# Replacements in an antibody Fv modelled against an Arcobacteraceae protein

The target was a dinitrogenase iron-molybdenum cofactor biosynthesis domain-containing protein from Arcobacteraceae.

Target sequence: MLRVVFPTNQKMSYLSVLESNFEESEYLTVLDLNGQNISDVQIIKNPHPNSAFEIVNECKQERFGVLILPENEELPLSELKKSGVSVFLTDSKKTVLDTYSDFINDKLHKLS

Starting Fv, with heavy (HC) and light (LC) chains each numbered sequentially: VH: EVQLQESGPSLVKPSQTLSLTCSVTGDLFNFFFWSWIRKFPGNKLEYMGYIFLNEEPDYHPSLKSRISITRDTSKNQYYLQLNSVTTEDTATYYCASNDGYVWGAGTTVTVSS VL: DIVLTQSPATLSVTPGDSVSLSCRASQSVGTTPHWYQQKSHESPRLLIKYSDDLMSGIPSRFSGSGSGTDFTLSINSVETEDFGMYFCQQSSANPVTFGGGTKLEIK

This is the structural model for those sequences.
């Protein structure tokens, strides 16, 4: 099972617009993937990590596998990759729904 | 490609329950978001609510006391139930997927004695 | 609820004219608005997402702009197939709401 994570400021589920900042967004919208299908959607309050260590630790505790962000912010990419977390960039105006569609169609730019 | 088709009665009496089915066919790979929208006489659109997987349905507040959106994923069918209808519920009812990316053909329901 | 006010309610034009349709929100909705076209006896068709992203297969004579509270759908050189109803939608906050629509009709 793969957990795909989107920073969001709304509780609109798939209709929530992505925020650029993984650390400061109000929520994280999380899609659980089972094979090629979405098996669950969760909206969790963002714990607001404020260091590379806290960011990596949150991803480990929540078992996040993919982070999708509108802009390249200062994330600890090497440490995330070592922890099995992939990071992708998307367009800042899109919803969770449209960004996920881009992700499964291999249209997002991977930061590694 | 996917196709959506609404079905159900075209005439319902006041105080009864309106029940509609949205049937989905075609490439079903990416089904995850289902909504019901209605268009009143006079071209006013209302987003009635939506459902996805393990989330509770999200309903328009004015309908919350009498609406139910449910699904049967084994049949690729989604259902609208609207209780205690009045003539103000006369409308064309649409199901839609992915925030309006795909719409059904619509079904017109008249609430009349 | 966020109210979307569309103006004008009716716009009568001759094919070849260029037009702009307005959608104004009662509070900021960012760039979330979508635009739909609905012709007689058809279901709505998504034209534009996120204020200005033209959907695949929609003619380039359509364009959108705006953010915050004021949004515009523009049609350069209206064709006879463009007549019908146009609606804006916001999804910035629940409930999702639509504007009252603009009817584009032949003069």
């Amino acid at each position: 099972m793969l957990r795909v994570v989107f920073p969001t400021n709304q509780k609109m589920s798939y209709l929530s617009v992505l925020e650029s900042n993984f650390e400061e967004s109000e929520y994280l919208t999380v899609l659980d993937l089972n094979g090629q299908n979405i098996s669950d959607v969760q909206i969790i309050k963002n714990p607001h990590p404020n260091s590379a260590f806290e960011i990596v630790n949150e991803c480990k505790q929540e078992r996040f596998g993919v982070l999708i962000l509108p802009e390249n912010e200062e994330l600890p990419l090497s440490e995330l990759k070592k922890s099995g977390v992939s990071v992708f960039l998307t367009d800042s105006k899109k919803t969770v729904l449209d960004t996920y569609s881009d992700f499964i169609n291999d249209k997002l730019h991977k930061l590694s | 490609e996917v196709q959506l088709q609404e079905s159900g009665p075209s005439l319902v009496k006041p105080s009864q329950t309106l029940s509609l089915t949205c049937s989905v066919t075609g490439d079903l790979f990416n089904f995850f978001f289902w909504s019901w929208i209605r268009k009143f006489p006079g071209n006013k659109l209302e987003y009635m609510g939506y459902i996805f997987l393990n989330e509770e349905p999200d309903y328009h507040p004015s309908l919350k006391s009498r609406i139910s959106i449910t699904r049967d994923t084994s049949k690729n069918q989604y259902y609208l139930q609207l209780n205690s209808v009045t003539t103000e519920d006369t409308a064309t009812y649409y199901c839609a997927s992915n925030d309006g990316y795909v719409w059904g053909a619509g079904t017109t329901v008249t609430v009349s004695s | 609820d966020i109210v979307l006010t569309q103006s004008p309610a009716t716009l009568s034009v001759t094919p070849g004219d260029s037009v702009s349709l307005s959608c104004r929100a009662s509070q900021s909705v960012g760039t979330t608005p979508h635009w739909y076209q609905q012709k007689s006896h058809e279901s709505p068709r998504l034209l534009i997402k996120y204020s200005d992203d033209l959907m695949s297969g929609i003619p380039s004579r359509f364009s959108g702009s705006g953010s915050g509270t004021d949004f515009t759908l523009s049609i350069n050189s209206v064709e006879t197939e463009d007549f019908g109803m146009y609606f804006c939608q916001q999804s910035s906050a629940n409930p999702v709401t639509f504007g009252g629509g603009t009817k584009l009709e032949i003069k």

All structures and binding outcomes were computer predictions, judged by how a model scored the interface, and none was measured.

## HC p.Asn30Met + HC p.Phe32Met + LC p.Tyr50Lys

The starting design served as the first reference. In CDR-H1, HC Asn30 grazed target Ile104 and HC Phe32 lay against target Leu97. LC Tyr50, in CDR-L2, rested on target Lys93, Lys94 and Thr95 and hydrogen-bonded to Thr95 and Asp98.

The mutant was predicted to impair binding severely and gave no reliable pose. A lysine beside two target lysines may have been unfavorable, but the replacements could not be separated.

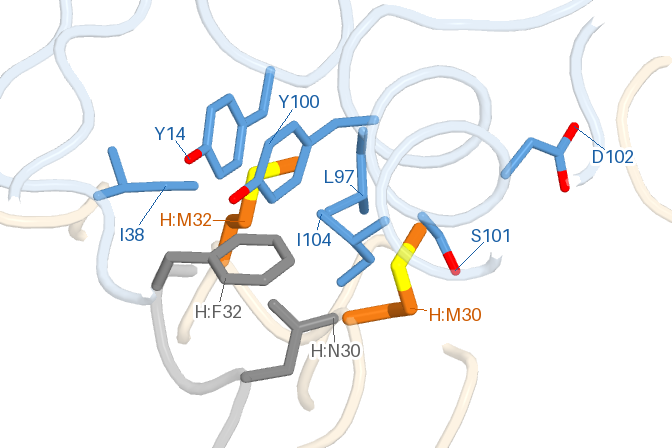
HC p.Asn30Met and p.Phe32Met are overlaid on the reference pose near target Leu97, Tyr100 and Ile104, with old side chains gray, new ones orange and target residues blue. Dashes in these pictures mark polar contacts in a single prediction; a bond that most other predictions lack is treated as absent in the text.

## HC p.Tyr50Ile + LC p.Tyr50Asp + LC p.Ala93Ser

HC Tyr50 (CDR-H2) lightly touched target Met12, Ser13 and Leu15, and LC Ala93 (CDR-L3) brushed target Gln10 and Met12. LC Tyr50 lay along target Lys93 to Thr95.

The modelled interaction got much weaker, with no dependable placement. Aspartate might complement the target lysines, but it lacks the ring's packing surface and could repel target Asp98.

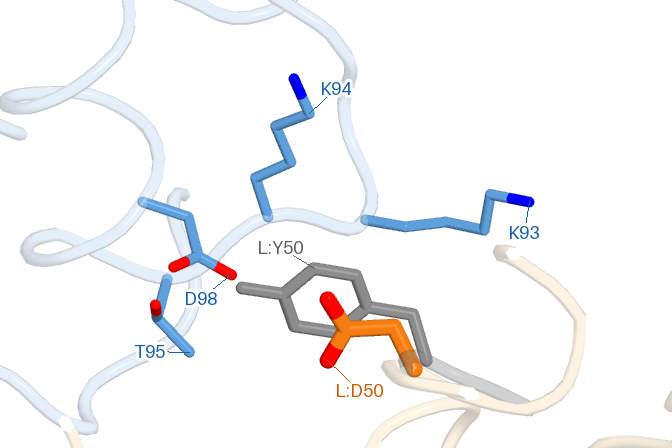
LC p.Tyr50Asp is overlaid on the reference pose beside target Lys93, Lys94, Thr95 and Asp98.

## HC p.Phe32Ile

The ring of HC Phe32 sat against target Leu97.

Predicted binding was essentially unchanged, and the reference stayed. Isoleucine contacted target Leu97 and Tyr100, suggesting that a branched hydrophobic side chain could stand in for the aromatic one.

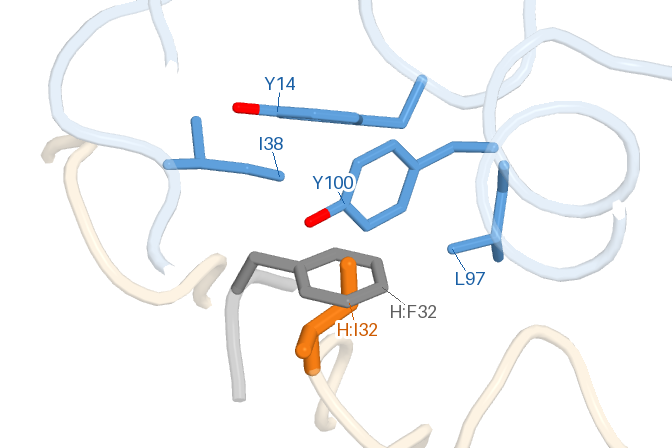
HC p.Phe32Ile is shown with target Tyr14, Ile38, Leu97 and Tyr100.

## LC p.Tyr50Trp

LC Tyr50 combined packing along target Lys93 to Thr95 with hydrogen bonds to Thr95 and Asp98.

This single replacement was far inferior by the score and left the pose uncertain. Aromatic character alone was evidently insufficient: tryptophan is bulkier and probably could not reproduce tyrosine's hydrogen bonds.

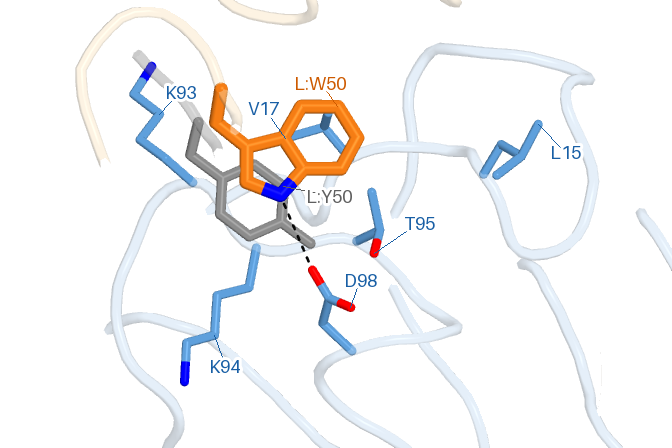
LC p.Tyr50Trp is shown with target Lys93, Lys94, Thr95 and Asp98.

## HC p.Phe52Met

HC Phe52, in CDR-H2, leaned on target Tyr14 and Ile38.

The replacement was predicted to improve binding, and this mutant became the reference. Methionine kept the target Tyr14 contact and reached Leu97 in place of Ile38. An aliphatic side chain may fit this hydrophobic patch more easily than a rigid ring.

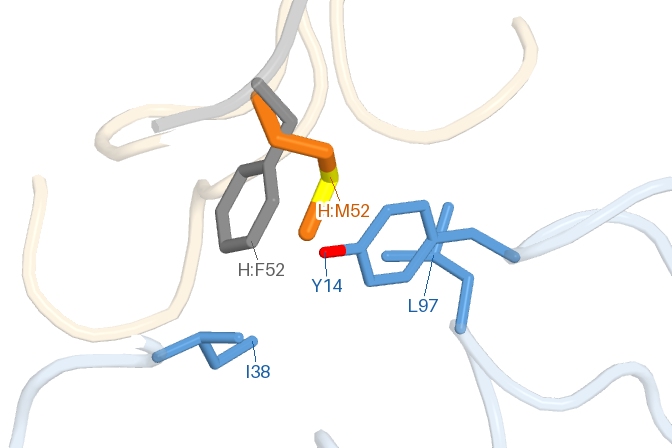
HC p.Phe52Met is shown with target Tyr14, Ile38 and Leu97, the old binder overlaid on the new pose.

## HC p.Leu28Ser + HC p.Asp99Leu + HC p.Gly100Leu

HC Asp99, in CDR-H3, lay against target Leu15. Neither its neighbor HC Gly100 nor HC Leu28 in CDR-H1 touched the target consistently.

Modelled binding weakened sharply, and no credible pose emerged. Two leucines in place of aspartate and flexible glycine may have distorted the short CDR-H3 loop.

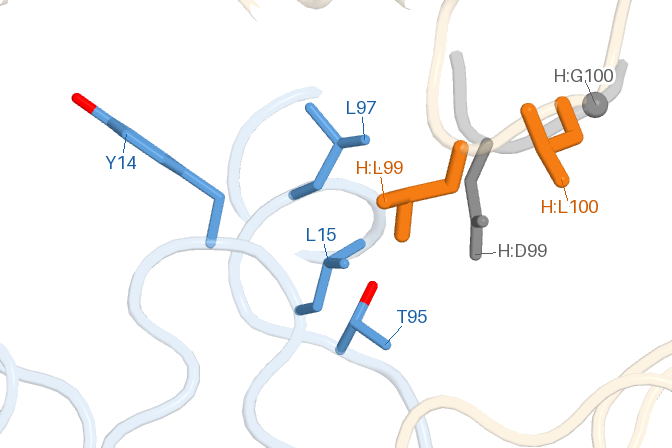
HC p.Asp99Leu and p.Gly100Leu are overlaid on the reference pose near target Tyr14, Leu15, Thr95 and Leu97.

## HC p.Met52Ala + LC p.Tyr50Phe + LC p.Ala93Pro

HC Met52 contacted target Tyr14 and Leu97, and LC Ala93 skimmed target Met12. LC Tyr50 hydrogen-bonded to target Asp98 and the Thr95 backbone.

By the score, the mutant was greatly inferior, and its placement was unreliable. Alanine removed packing surface, phenylalanine removed a hydroxyl and proline constrained the CDR-L3 backbone. Any of these could have been responsible.

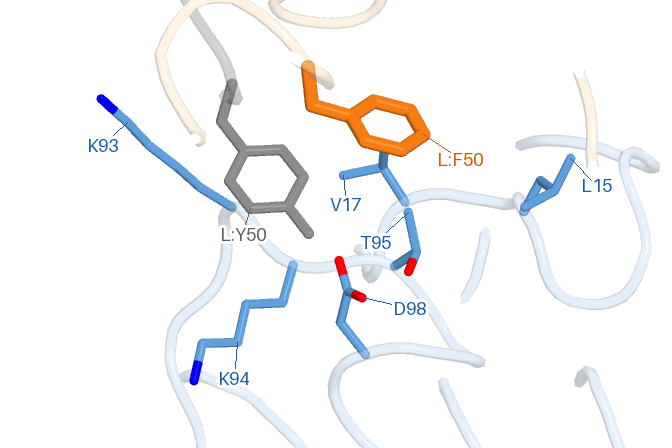
LC p.Tyr50Phe is shown with target Lys93, Lys94, Thr95 and Asp98.

## HC p.Met52Leu

HC Met52 spanned target Tyr14 and Leu97.

The modelled interaction held about level, so methionine was retained. Leucine packed only against target Tyr14, and HC Glu55 lost its contact with that residue. Reaching target Leu97 thus seemed dispensable here, with either medium-sized aliphatic side chain serving.

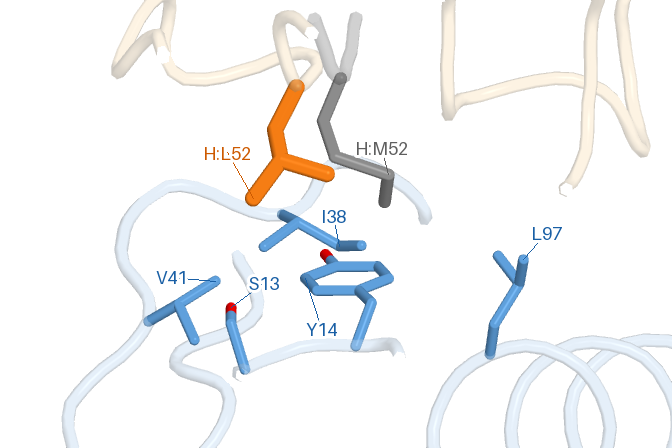
HC p.Met52Leu is shown with target Ser13, Tyr14, Ile38, Val41 and Leu97.

## HC p.Phe32Ile + LC p.Thr32Tyr

In the current reference, HC Phe32 contacted target Leu97, Tyr100 and Ser101. LC Thr32, in CDR-L1, only grazed target Gln10 and Val17.

The pair was superior by the score and was carried forward. HC Ile32 nestled among target Tyr14, Ile38, Leu97 and Tyr100, while LC Tyr32 made no persistent contact. HC Met52 gained target Leu15, and the HC Leu53 backbone hydrogen-bonded to target Tyr14. HC Asn30 traded a hydrogen bond with target Asn105 for packing against Ile104.

The heavy chain may have settled more snugly. However, the isoleucine had been neutral in the starting design and the tyrosine was never tried alone, so neither could be credited.

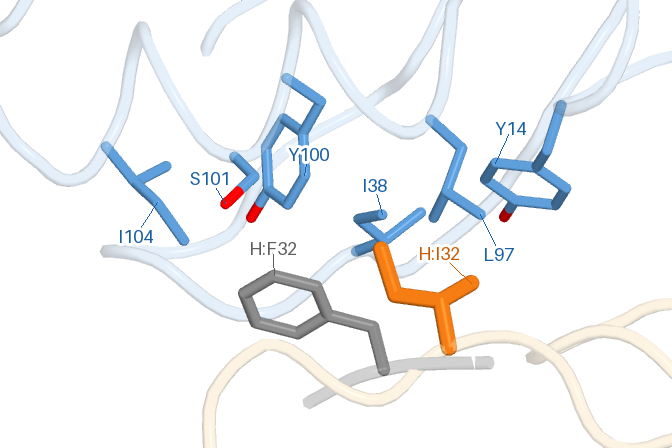
HC p.Phe32Ile is shown with target Tyr14, Ile38, Leu97, Tyr100, Ser101 and Ile104.

## HC p.Phe29Leu + HC p.Pro57Thr + LC p.Val96Phe

HC Phe29, in CDR-H1, covered target Gln36 and Ile104. HC Pro57 (CDR-H2) and LC Val96 (CDR-L3) had no regular target contacts.

These replacements were predicted to impair binding heavily, and the complex could not be placed with confidence. Leucine may have covered less surface, while the other two could have disturbed the Fv's own structure.

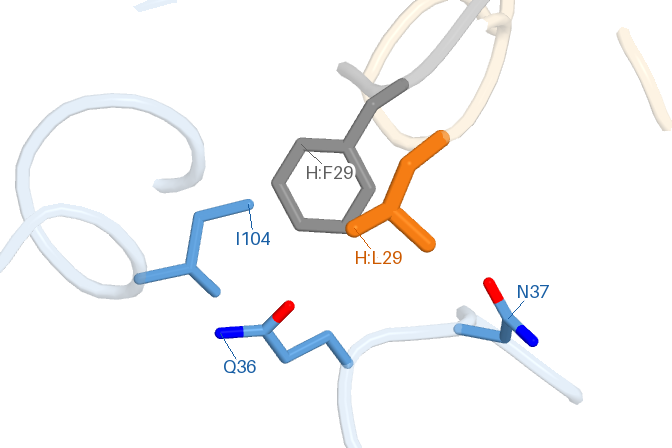
HC p.Phe29Leu is shown with target Gln36, Asn37 and Ile104.

## HC p.Phe33His + LC p.Ser91Ala + LC p.Ala93Ser

HC Phe33, in CDR-H1, pressed against target Leu15 and Leu97. In CDR-L3, LC Ser91 brushed target Met12 and Leu15, and LC Ala93 just reached Met12.

The modelled interaction became far weaker and lacked a trustworthy pose. Polar histidine was plausibly a poor partner for two leucines, though its effect was not isolated.

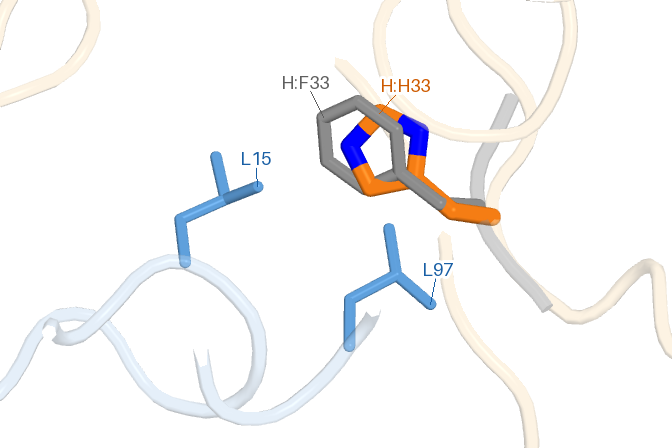
HC p.Phe33His is shown with target Leu15 and Leu97.

## HC p.Asp99Leu + LC p.Ser92Tyr

HC Asp99 abutted target Leu15, and LC Ser92, in CDR-L3, hydrogen-bonded through its backbone to target Gln10.

The mutant proved markedly inferior by the score, with no convincing pose. Although leucine might seem a natural partner for target Leu15, the aspartate may have been supporting the shape of CDR-H3.

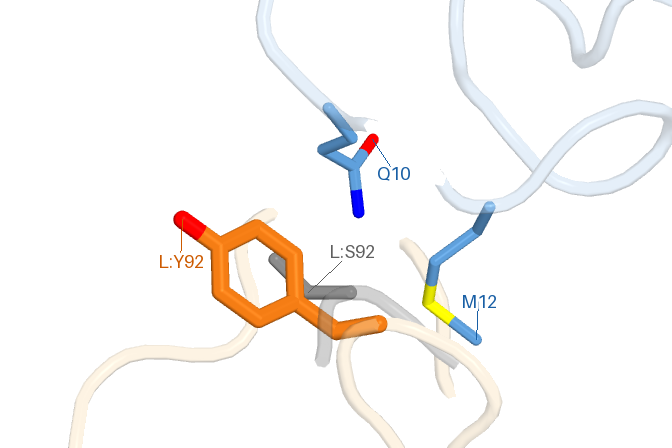
LC p.Ser92Tyr is shown with target Gln10 and Met12.

## LC p.Gly30Arg + LC p.Ser92Tyr + LC p.Ala93Ser

LC Gly30, in CDR-L1, scarcely met target Val17. LC Ser92 made its backbone hydrogen bond to target Gln10, and LC Ala93 skimmed target Met12.

The modelled interaction got stronger, making this mutant the reference. LC Arg30 formed a salt bridge with target Glu19. LC Tyr92 kept the backbone bond and added packing against target Gln10 and Val17, while LC Ser93 remained marginal. Elsewhere, HC Glu55 gained packing on target Ser13 and HC Asn98 on target Leu97, whereas LC Tyr50 lost its packing on target Thr95.

The charge pair and added ring surface were likely contributors, though neither was isolated. That LC Tyr92 was accommodated here pointed to HC p.Asp99Leu as the previous mutant's problem.

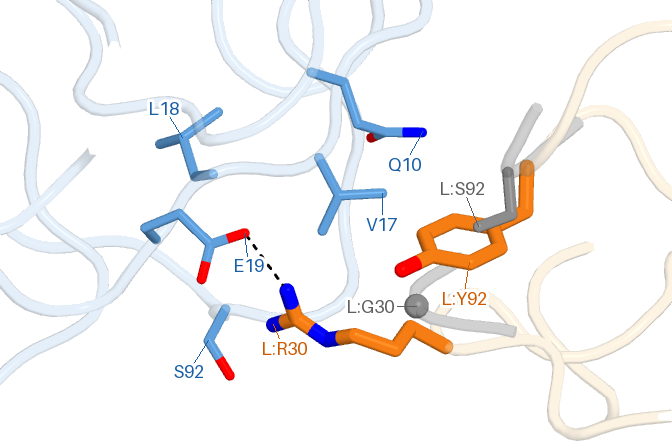
LC p.Gly30Arg and p.Ser92Tyr are shown with target Gln10, Val17, Leu18 and Glu19.

## HC p.Asn30Ala + HC p.Asp99Leu

HC Asn30 now rested on target Ile104, and HC Asp99 still lay against target Leu15.

Predicted binding was badly impaired, and no pose was dependable. Alanine may have shed useful packing, but every mutant containing HC Leu99 had fared this way, making it the likelier cause.

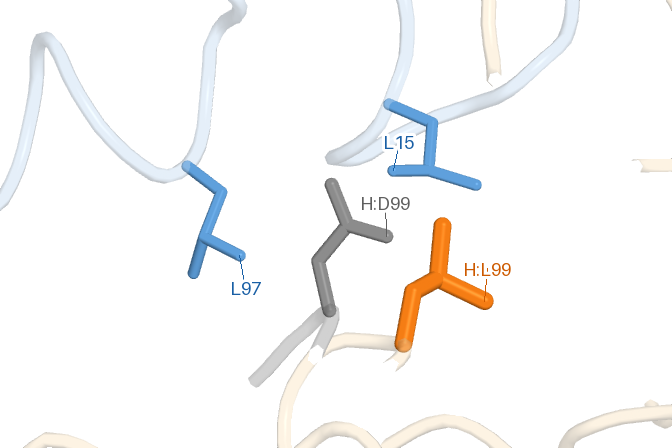
HC p.Asp99Leu is overlaid on the reference pose beside target Leu15 and Leu97.

## HC p.Phe29Leu + HC p.Asn98Gly + LC p.Tyr32Val

HC Phe29 lay across target Gln36 and Ile104, and HC Asn98, in CDR-H3, contacted target Leu97. LC Tyr32 had no lasting target contact.

The modelled interaction was much weaker. HC Leu29 merely brushed target Gln36 and Asn37, HC Gly98 made no stable contact, and LC Val32 grazed target Val17. HC Phe33 regained target Leu97, but HC Glu55, Asp99 and Tyr101 lost packing on target Ser13, Leu15 and Asp98, respectively. Shrinking three side chains apparently loosened the interface broadly.

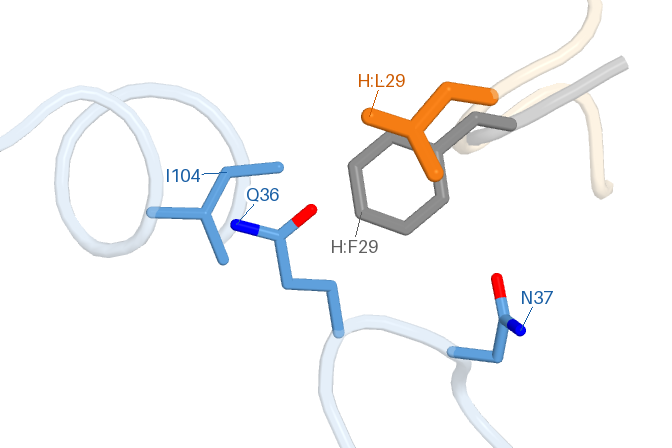
HC p.Phe29Leu is shown with target Gln36, Asn37 and Ile104.

## The resulting design

The best design carried HC p.Phe32Ile + HC p.Phe52Met + LC p.Gly30Arg + LC p.Thr32Tyr + LC p.Ser92Tyr + LC p.Ala93Ser. It was far superior to the start by the score, and its interface was predicted with moderate confidence.

Final sequence: VH: EVQLQESGPSLVKPSQTLSLTCSVTGDLFNFIFWSWIRKFPGNKLEYMGYIMLNEEPDYHPSLKSRISITRDTSKNQYYLQLNSVTTEDTATYYCASNDGYVWGAGTTVTVSS VL: DIVLTQSPATLSVTPGDSVSLSCRASQSVRTYPHWYQQKSHESPRLLIKYSDDLMSGIPSRFSGSGSGTDFTLSINSVETEDFGMYFCQQSYSNPVTFGGGTKLEIK

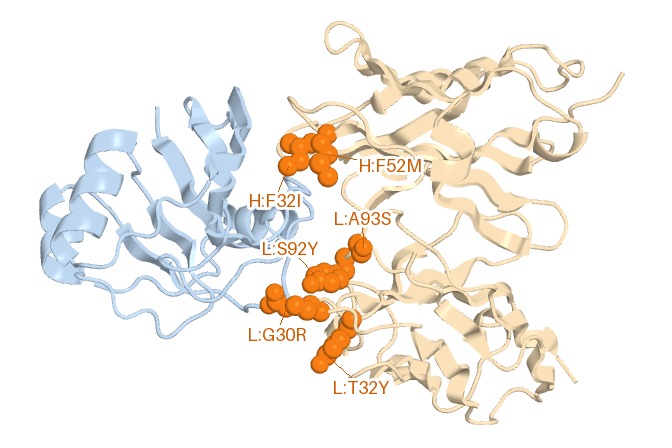
The whole final complex is shown with the target pale blue, the binder pale orange and side chains that differ from the start as orange spheres.

## What the predictions favored

On the patch formed by target Tyr14, Leu15, Ile38 and Leu97, the predictions favored hydrophobic side chains: methionine or leucine at HC 52 and isoleucine or phenylalanine at HC 32, alongside HC Phe33, Tyr50 and Leu53. HC Phe29 extended the packing to target Gln36 and Ile104.

The light chain supplied complementary charges and hydrogen bonds. LC Tyr50 packed against target Lys93 and Lys94 and bonded to Thr95 and Asp98, flanked by salt bridges from LC Lys49 to target Asp98 and LC Asp52 to target Lys93. The best design also paired LC Arg30 with target Glu19 and laid LC Tyr92 over target Gln10 and Val17.

The predictions argued against replacing LC Tyr50, even with tryptophan. They also disfavored mutants with leucine at HC 29 or HC 99, histidine at HC 33, alanine at HC 52 or glycine at HC 98, although those replacements were tested only in combinations.